# A nanobody against a PII-like signaling protein

A tyrosine on a helix of the target, a PII-like signaling protein from Acidaminococcaceae, lay beneath the starting nanobody's CDR3 loop, with a proline beside it and a strand close by. All structures and outcomes here were computed rather than measured, so every effect on binding is a prediction.

Target sequence: MKFVKLYELKIFTAEDVLCGDEPFYKAVFKEARRLGLGGGTMIRADAGYGRQIRGNDGRAVPVFFSGSYNLPLIIEIVDTKEKLATLYPFLEKNGEKHFMAVIVPLTALHTKYVEENGAKLDRPPLPLMDEPDC

Starting nanobody: QVQLVESGGGSVQPGESLRLSCQASGRSVRLDIMAWYRQAPGKQRELVARILRSGEANYGDSAWGRFTISRDNTRNTVYLQMTSLNVEDTAVYYCNGMELDDEYPLLYTRYWGRGTQVTVSS

The two are predicted to dock like this:
């Protein structure tokens, strides 16, 4: 069994960051799917702090307060450096939004999942203006 | 410095074809991603197509099914084959290249060509 070099794009953001009328994380996933990135996971955290969090005192609120609480989100996408980079113009265009993006080099085990990742984009085209404008 | 020079633009009639070329030159001629954008009068610049060094390509909605992007990595040249042109394809077409840093993966540079005019009119 062999290993391959991949990268993880991590985006630290929050629930109330919007792209038009929808949450920013949904816009990120729509663009990532359109670009053929292999997959993504969103993690909603119970607590955190940072510039992306906009609570009363700049801190995340406890999860037991439901409704419009602004919980931290982490978006994780693993792919090759080149495929992840296709998303960078979208992130740069949205640079005024409250998120932090980092990239982490990884050594991934080459399994059947990794070998089959990046399936060809053989689907109807997505509306370009929905994605680039946010 | 990397320079991108477009060619192949011009005037054609509806239904005709054009092939755009963009040559990259300079100290670093290895571009990880190359793309074509266009901007029609009074409109925002939009992505037409992009291509990785592997040959994997993606197309904007306006180009899908009619345009084909390809690249020659040896010559650092990207092409856009446009078919079934209509008046709505009239725009300045811009070549774009993205160079990624080997040590700092989020560090990248984008290069833009000066553009080439494509006019479709009867």
């Amino acid at each position: 069994m062999k290993f391959v070099k991949l990268y993880e794009l991590k985006i630290f953001t929050a629930e109330d960051v919007l792209c038009g009328d929808e949450p920013f994380y949904k816009a990120v996933f729509k663009e990532a799917r359109r670009l053929g990135l292999g997959g993504g996971t969103m993690i909603r955290a119970d607590a955190g702090y940072g510039r992306q969090i906009r609570g009363n005192d700049g801190r995340a609120v406890p999860v037991f307060f439901s409704g419009s609480y602004n919980l931290p989100l982490i978006i994780e996408i693993v792919d090759t450096k080149e495929k992840l980079a296709t998303l960078y113009p979208f992130l740069e265009k949205n640079g005024e939004k409250h998120f932090m993006a980092v990239i982490v080099p990884l050594t991934a085990l080459h399994t059947k999942y990794v070998e089959e990742n990046g399936a060809k984009l053989d689907r109807p085209p997505l509306p370009l203006m929905d994605e680039p404008d946010c | 410095q990397v320079q991108l020079v477009e060619s192949g633009g011009g005037s054609v009639q509806p239904g005709e074809s054009l092939r755009l070329s963009c040559q990259a030159s300079g100290r670093s001629v290895r571009l990880d991603i190359m793309a074509w954008y266009r901007q029609a009068p009074g409109k925002q610049r939009e992505l037409v197509a992009r291509i990785l060094r592997s040959g994997e390509a993606n197309y904007g909605d306006s180009a899908w099914g009619r345009f084909t992007i390809s690249r020659d990595n040896t010559r650092n040249t990207v092409y856009l084959q446009m078919t079934s042109l209509n008046v709505e394809d009239t725009a300045v077409y811009y070549c774009n290249g993205m160079e990624l840093d080997d040590e700092y993966p989020l560090l990248y540079t984008r290069y833009w060509g000066r553009g080439t005019q494509v006019t479709v009119s009867s």

Numbering runs sequentially along each chain, with no antibody scheme, making that tyrosine target Y88. Each round mutated the best binder so far, called the reference.

## CDR3 on the strands and helix

Round 1 made P105K in CDR3, where the proline rested against target Y7, K81 and I103. Predicted engagement of the target waned. The variant could not be placed reliably, but lysine plausibly loosened the loop and brought a positive charge too near target K81.

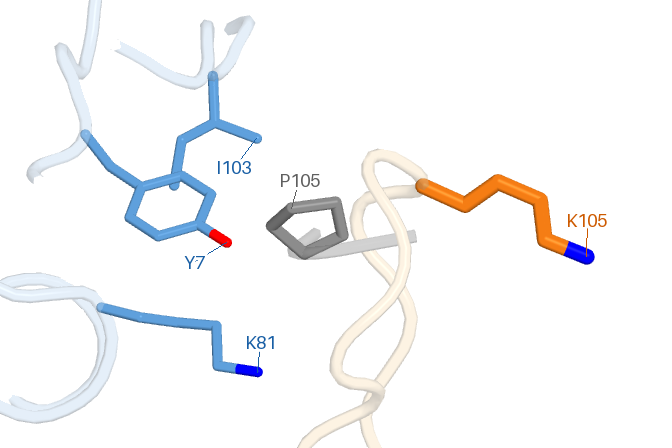
P105K laid onto the earlier pose by target Y7, K81 and I103, with the old side chain gray, the new one orange and target residues blue. Throughout, dashed lines are the polar contacts of just the one model drawn; the discussion ignores those that don't recur across predictions.

Round 2 tried R110K, at a CDR3 arginine that only grazed target P89 and E92. Against the reference, the computed outcome was negative for binding. No trustworthy pose emerged, though the result suggested that positive charge alone could not stand in for arginine.

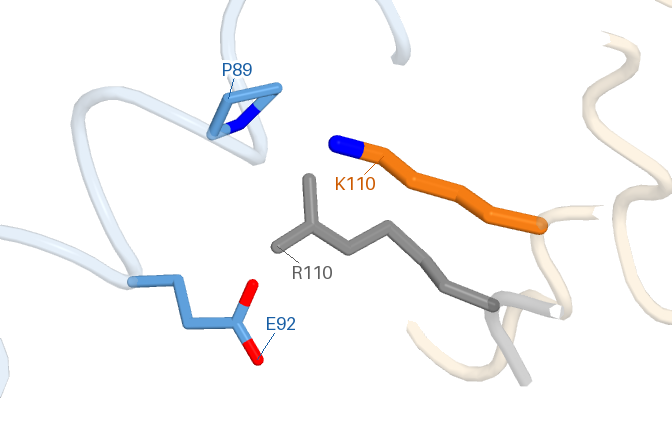
R110K beside target P89 and E92.

## The CDRs across the target's helices

Round 3 combined I33T/N58Y. The CDR1 isoleucine lay on target A85 and T86, while the CDR2 asparagine brushed target R34 and L35. The modelled association was weaker than the reference's, and its geometry was uncertain. Either lost hydrophobic surface at binder position 33 or added bulk at 58 could have been responsible.

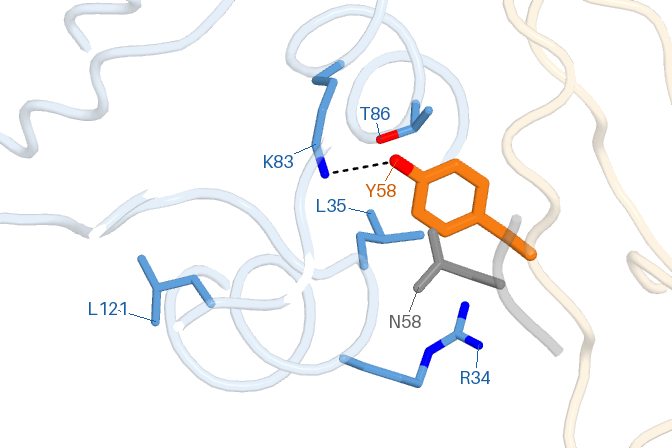
N58Y among target R34, L35, K83, T86 and L121.

Round 4 changed that same asparagine alone, with N58Q. The variant was predicted to bind about equally well, and the reference stayed. Without a dependable pose, there was no telling what the longer amide touched.

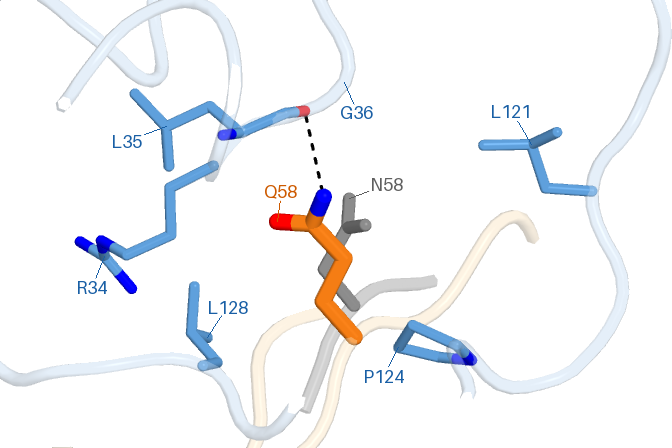
N58Q near target R34, L35, G36 and L128.

Round 5 made L100I in CDR3, where leucine contacted target K81, A85 and Y88. The mutation seemed to leave predicted affinity intact and was not kept. Isoleucine held target K81 and A85 but lost Y88, while binder N58, Y59 and D61 picked up contacts along target P127 and L128. These changes may have offset one another.

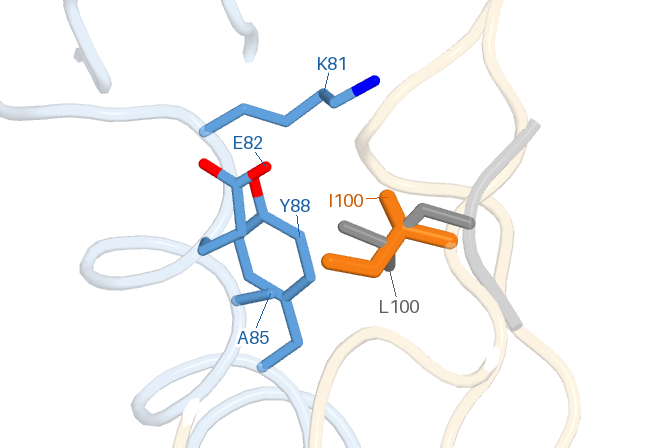
L100I against target K81, E82, A85 and Y88.

Round 6 tried N58L, again at the asparagine skimming target R34 and L35. The variant was predicted to outperform the reference and took its place. Leucine settled against target L35. Elsewhere, binder Q44 met target M129, binder R45 made a backbone hydrogen bond with target D130, and binder L52 reached target K83, while binder R50 stopped packing against target T86. The gain may have owed as much to removing asparagine, and to this wider resettling, as to the leucine contact itself.

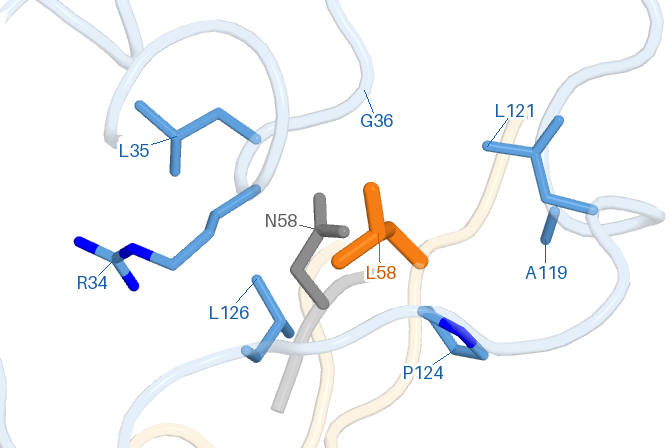
N58L near target R34, L35, G36 and L121.

Round 7 paired D101N/Y108W in CDR3. The aspartate had a backbone hydrogen bond to target K81, and the tyrosine lay on target Y88 and P89 while hydrogen-bonding to E92. Predicted engagement persisted essentially unchanged, and the pair was set aside. Asparagine scarcely reached target K81, tryptophan covered all three of the tyrosine's partners without the hydrogen bond, and binder M98 lost target P89. The broader ring perhaps made up for these losses.

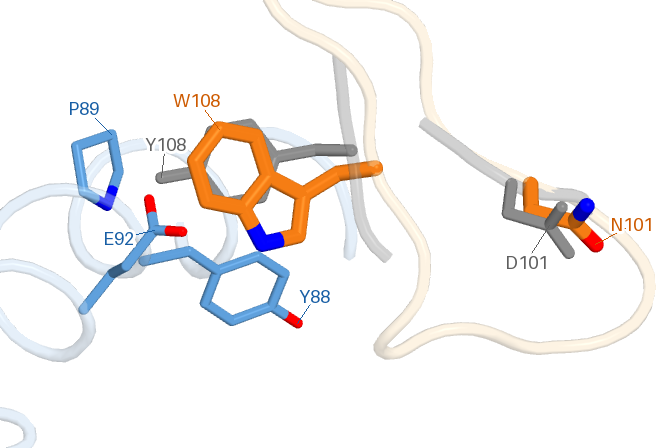
The D101N/Y108W variant at target Y88, P89 and E92.

Round 8 made D32G/S54A. The CDR1 aspartate sat near the like charge of target E82, and the CDR2 serine had no consistent partner. The computed comparison came out negative for binding, with no reliable pose. Relief of repulsion should have helped, so the contacts did not explain this; glycine may have made CDR1 too flexible, or the serine may have supported CDR2.

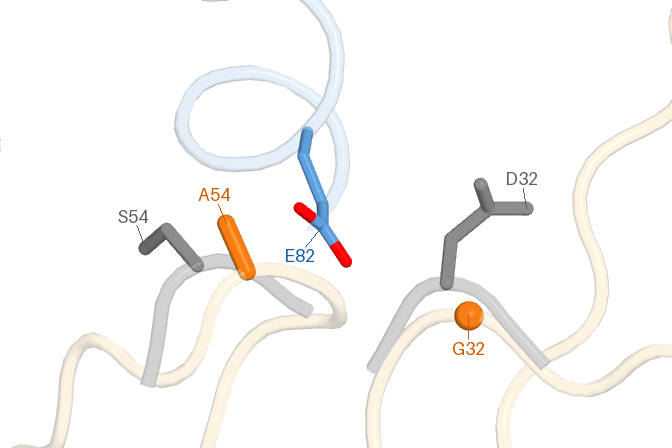
The D32G/S54A variant near target E82.

## CDR3 around target Y88

Round 9 introduced L106Y, at a leucine lodged against target Y88, V102 and I103. The modelled association was about as strong as in the reference, which was retained. Tyrosine kept only target I103, binder P105 shifted from target I103 to K81, and binder D101 lost its backbone hydrogen bond. The loop apparently adjusted to the ring at no net cost.

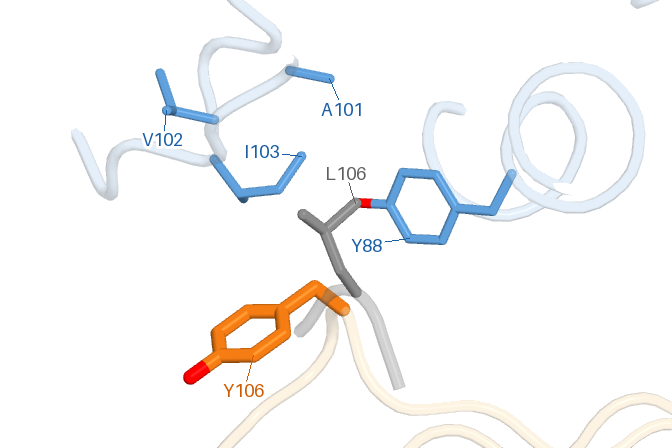
L106Y beside target Y88, A101, V102 and I103.

Round 10 combined M98I/R110M. In the reference, the methionine touched target A85 and P89, while the arginine lay on target P89 and formed a salt bridge with E131. The variant was predicted to bind better, and both mutations were carried forward with N58L.

The pose shifted. Binder I98 kept target P89, and binder M110 spread across target Y88, P89 and E92. The framework gave up contacts with target M129 and D130, while binder Q44 gained a hydrogen bond to target K93. Binder I33 reached target E82, and binder E46 approached the like charge of target E131. A flexible, nonpolar methionine plausibly suited the tyrosine and proline rings, but neither mutation could be credited alone.

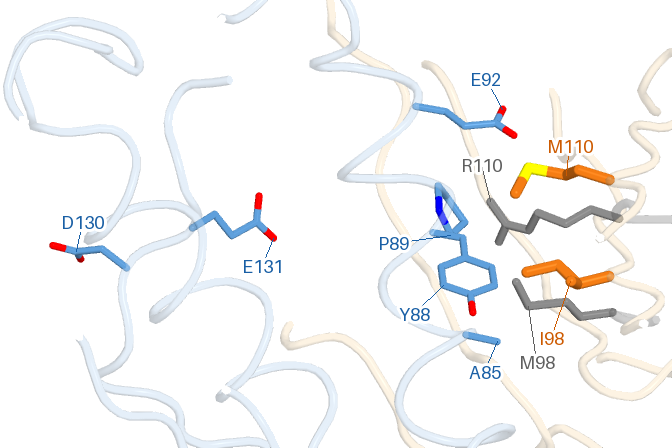
M98I/R110M with target A85, Y88, P89, E92, D130 and E131.

Round 11 made I33R/L100F. The isoleucine contacted target E82, A85 and T86, and the leucine contacted target K81, E82, A85 and Y88. The pair seemed to diminish predicted affinity sharply, and no convincing pose remained. Both positions faced the small target A85, where the close approach of the helix may have left too little room for one or both larger side chains.

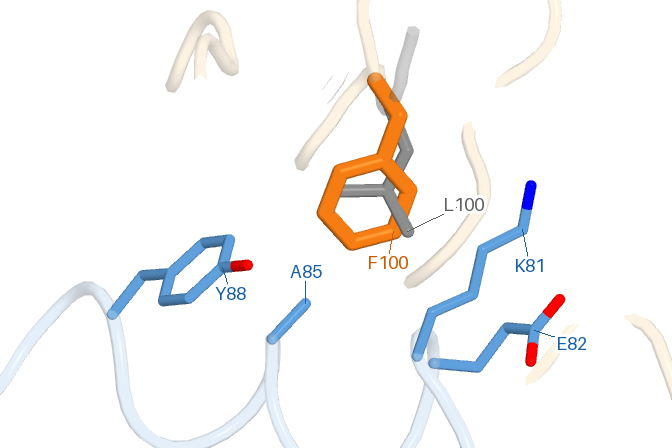
L100F laid onto the earlier pose by target K81, E82, A85 and Y88.

Round 12 tried L106W, at the leucine still resting on target Y88, V102 and I103. The reference was predicted to be the better binder by far. The variant's placement was unresolved, but since tyrosine had been tolerated, the larger fused ring probably exceeded what the loop could accommodate.

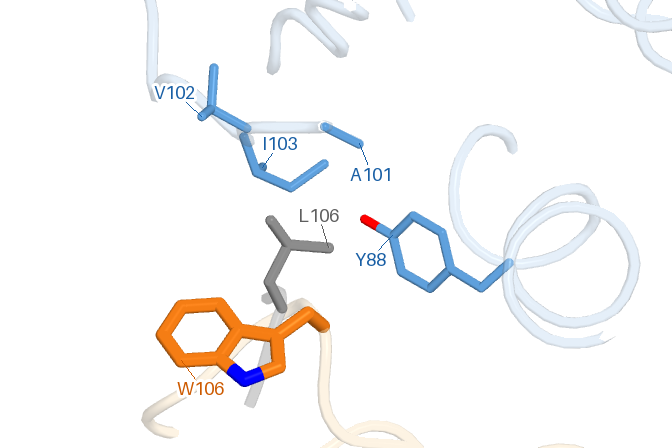
L106W beside target Y88, A101, V102 and I103.

## CDR2 around target L35

Round 13 made L58G, removing the side chain that leaned on target L35. Predicted engagement stayed about the same, and leucine was retained. Glycine made no lasting contact, while binder I98 gained target Y88. The leucine contact thus looked dispensable, and packing alone could not explain the earlier gain from N58L.

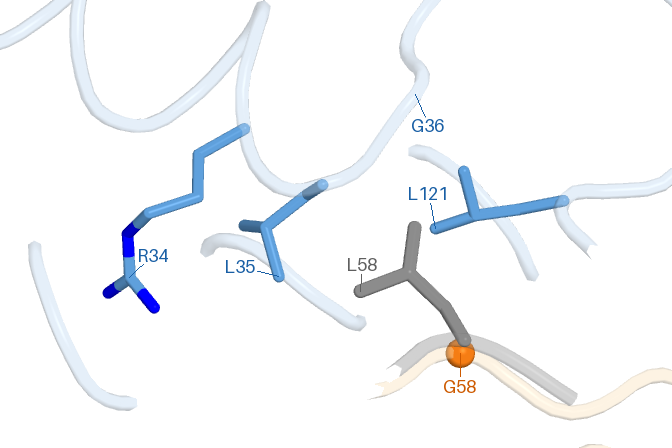
L58G near target R34, L35, G36 and L121.

Round 14 introduced R50Y. In this reference the arginine hydrogen-bonded to the backbone of target L35 and touched T86, with the positive target K83 nearby. The computed outcome was positive for binding, and R50Y joined the reference. Tyrosine preserved both contacts and added packing against target L35. Binder I98 gained target Y88, and binder E56 lost target K120. The likely benefit was keeping the hydrogen bond while trading charge repulsion for nonpolar contact.

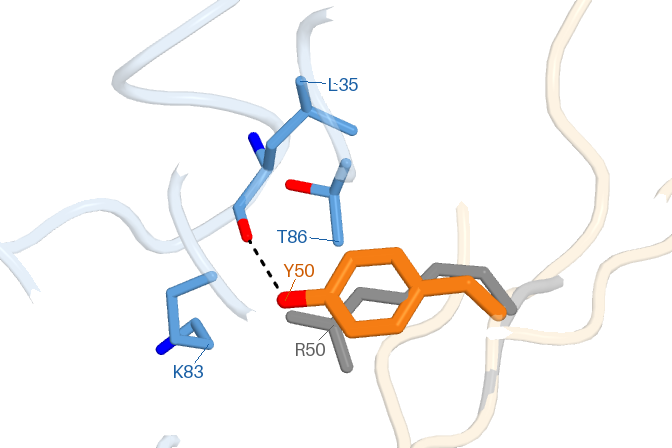
R50Y among target L35, K83 and T86.

## CDR3 from target P89 to the strand

Round 15 made M110Q, at the methionine spanning target Y88, P89 and E92. The modelled association was weaker than in the reference. Glutamine held only target P89. Binder Y108 gained that proline as binder Y37 lost it, and binder Q44 lost its hydrogen bonds to target K93 and D133. Together with the lysine result, this suggested that the patch preferred a nonpolar side chain to a polar one of similar reach.

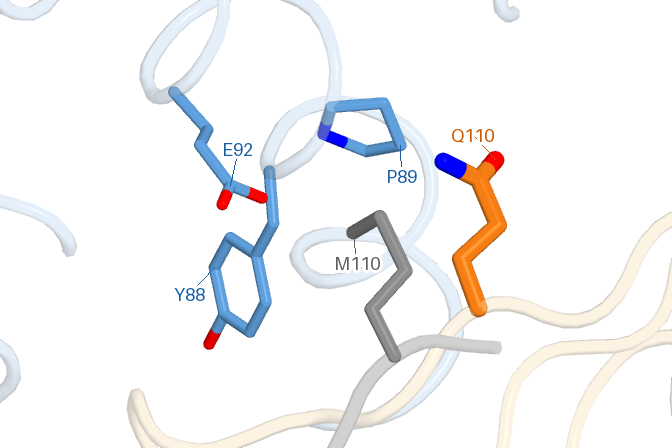
M110Q against target Y88, P89 and E92.

Round 16 tried N96R, at an asparagine in glancing contact with target P89. The variant was predicted to bind much worse and could not be positioned with confidence. A long, charged side chain at the base of CDR3 may have crowded the interface or disturbed the loop.

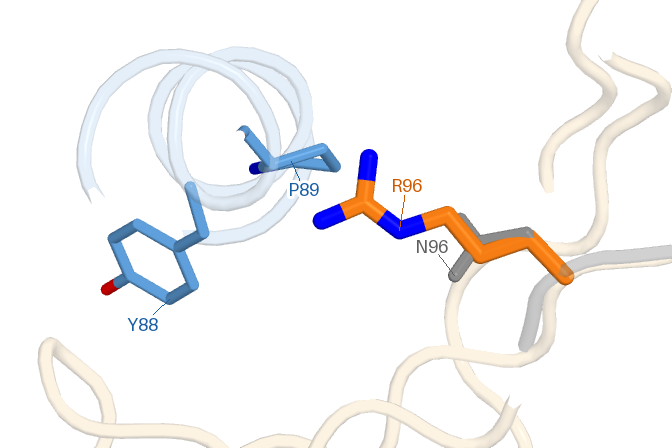
N96R laid onto the earlier pose by target Y88 and P89.

Round 17 made L106V, shortening the leucine that met target Y88, V102 and I103. The mutation appeared to leave predicted affinity intact, and the reference stood. Valine touched only target I103, while binder D101 and E103 gained backbone hydrogen bonds to target K81 and Y7, respectively. These may have compensated for the lost packing.

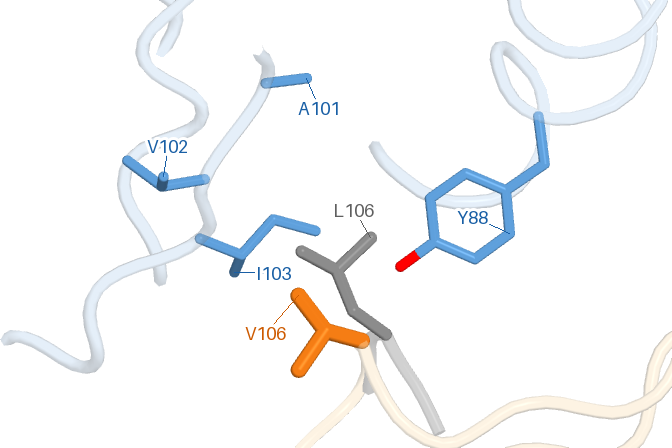
L106V beside target Y88, A101, V102 and I103.

## The whole interface

The best design was the round 14 variant, carrying R50Y/N58L/M98I/R110M. It was predicted to bind far better than the starting nanobody, with moderate confidence in the modelled interface.

Final nanobody: QVQLVESGGGSVQPGESLRLSCQASGRSVRLDIMAWYRQAPGKQRELVAYILRSGEALYGDSAWGRFTISRDNTRNTVYLQMTSLNVEDTAVYYCNGIELDDEYPLLYTMYWGRGTQVTVSS

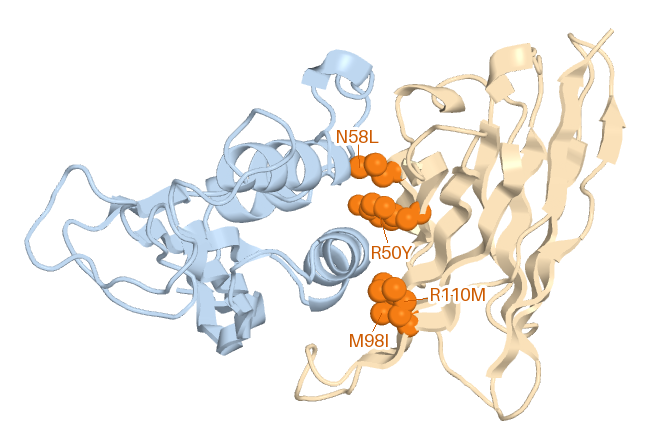
The final complex, with the target pale blue, the binder pale orange and the side chains of R50Y/N58L/M98I/R110M as orange spheres.

The predictions favored nonpolar cover over target Y88 and P89, supplied by binder I98, Y108 and M110, with Y37 alongside. Methionine did better than glutamine at binder position 110, whereas I98 was never tested alone. Nearby, they favored keeping binder P105 and medium-sized aliphatic residues at binder positions 33 and 100. Binder position 106, against target I103, accepted leucine, valine or tyrosine.

At target L35, the predictions preferred a neutral, hydrogen-bonding aromatic at binder position 50, while position 58 did as well with glycine as with leucine. Polar links from binder E56 to target K83 and from binder Q44 to target K93 completed the rim, although neither was tested directly. The changes to avoid were tryptophan at binder position 106, arginine at 96 and lysine at 105 or 110, along with the pairs I33R/L100F, I33T/N58Y and D32G/S54A.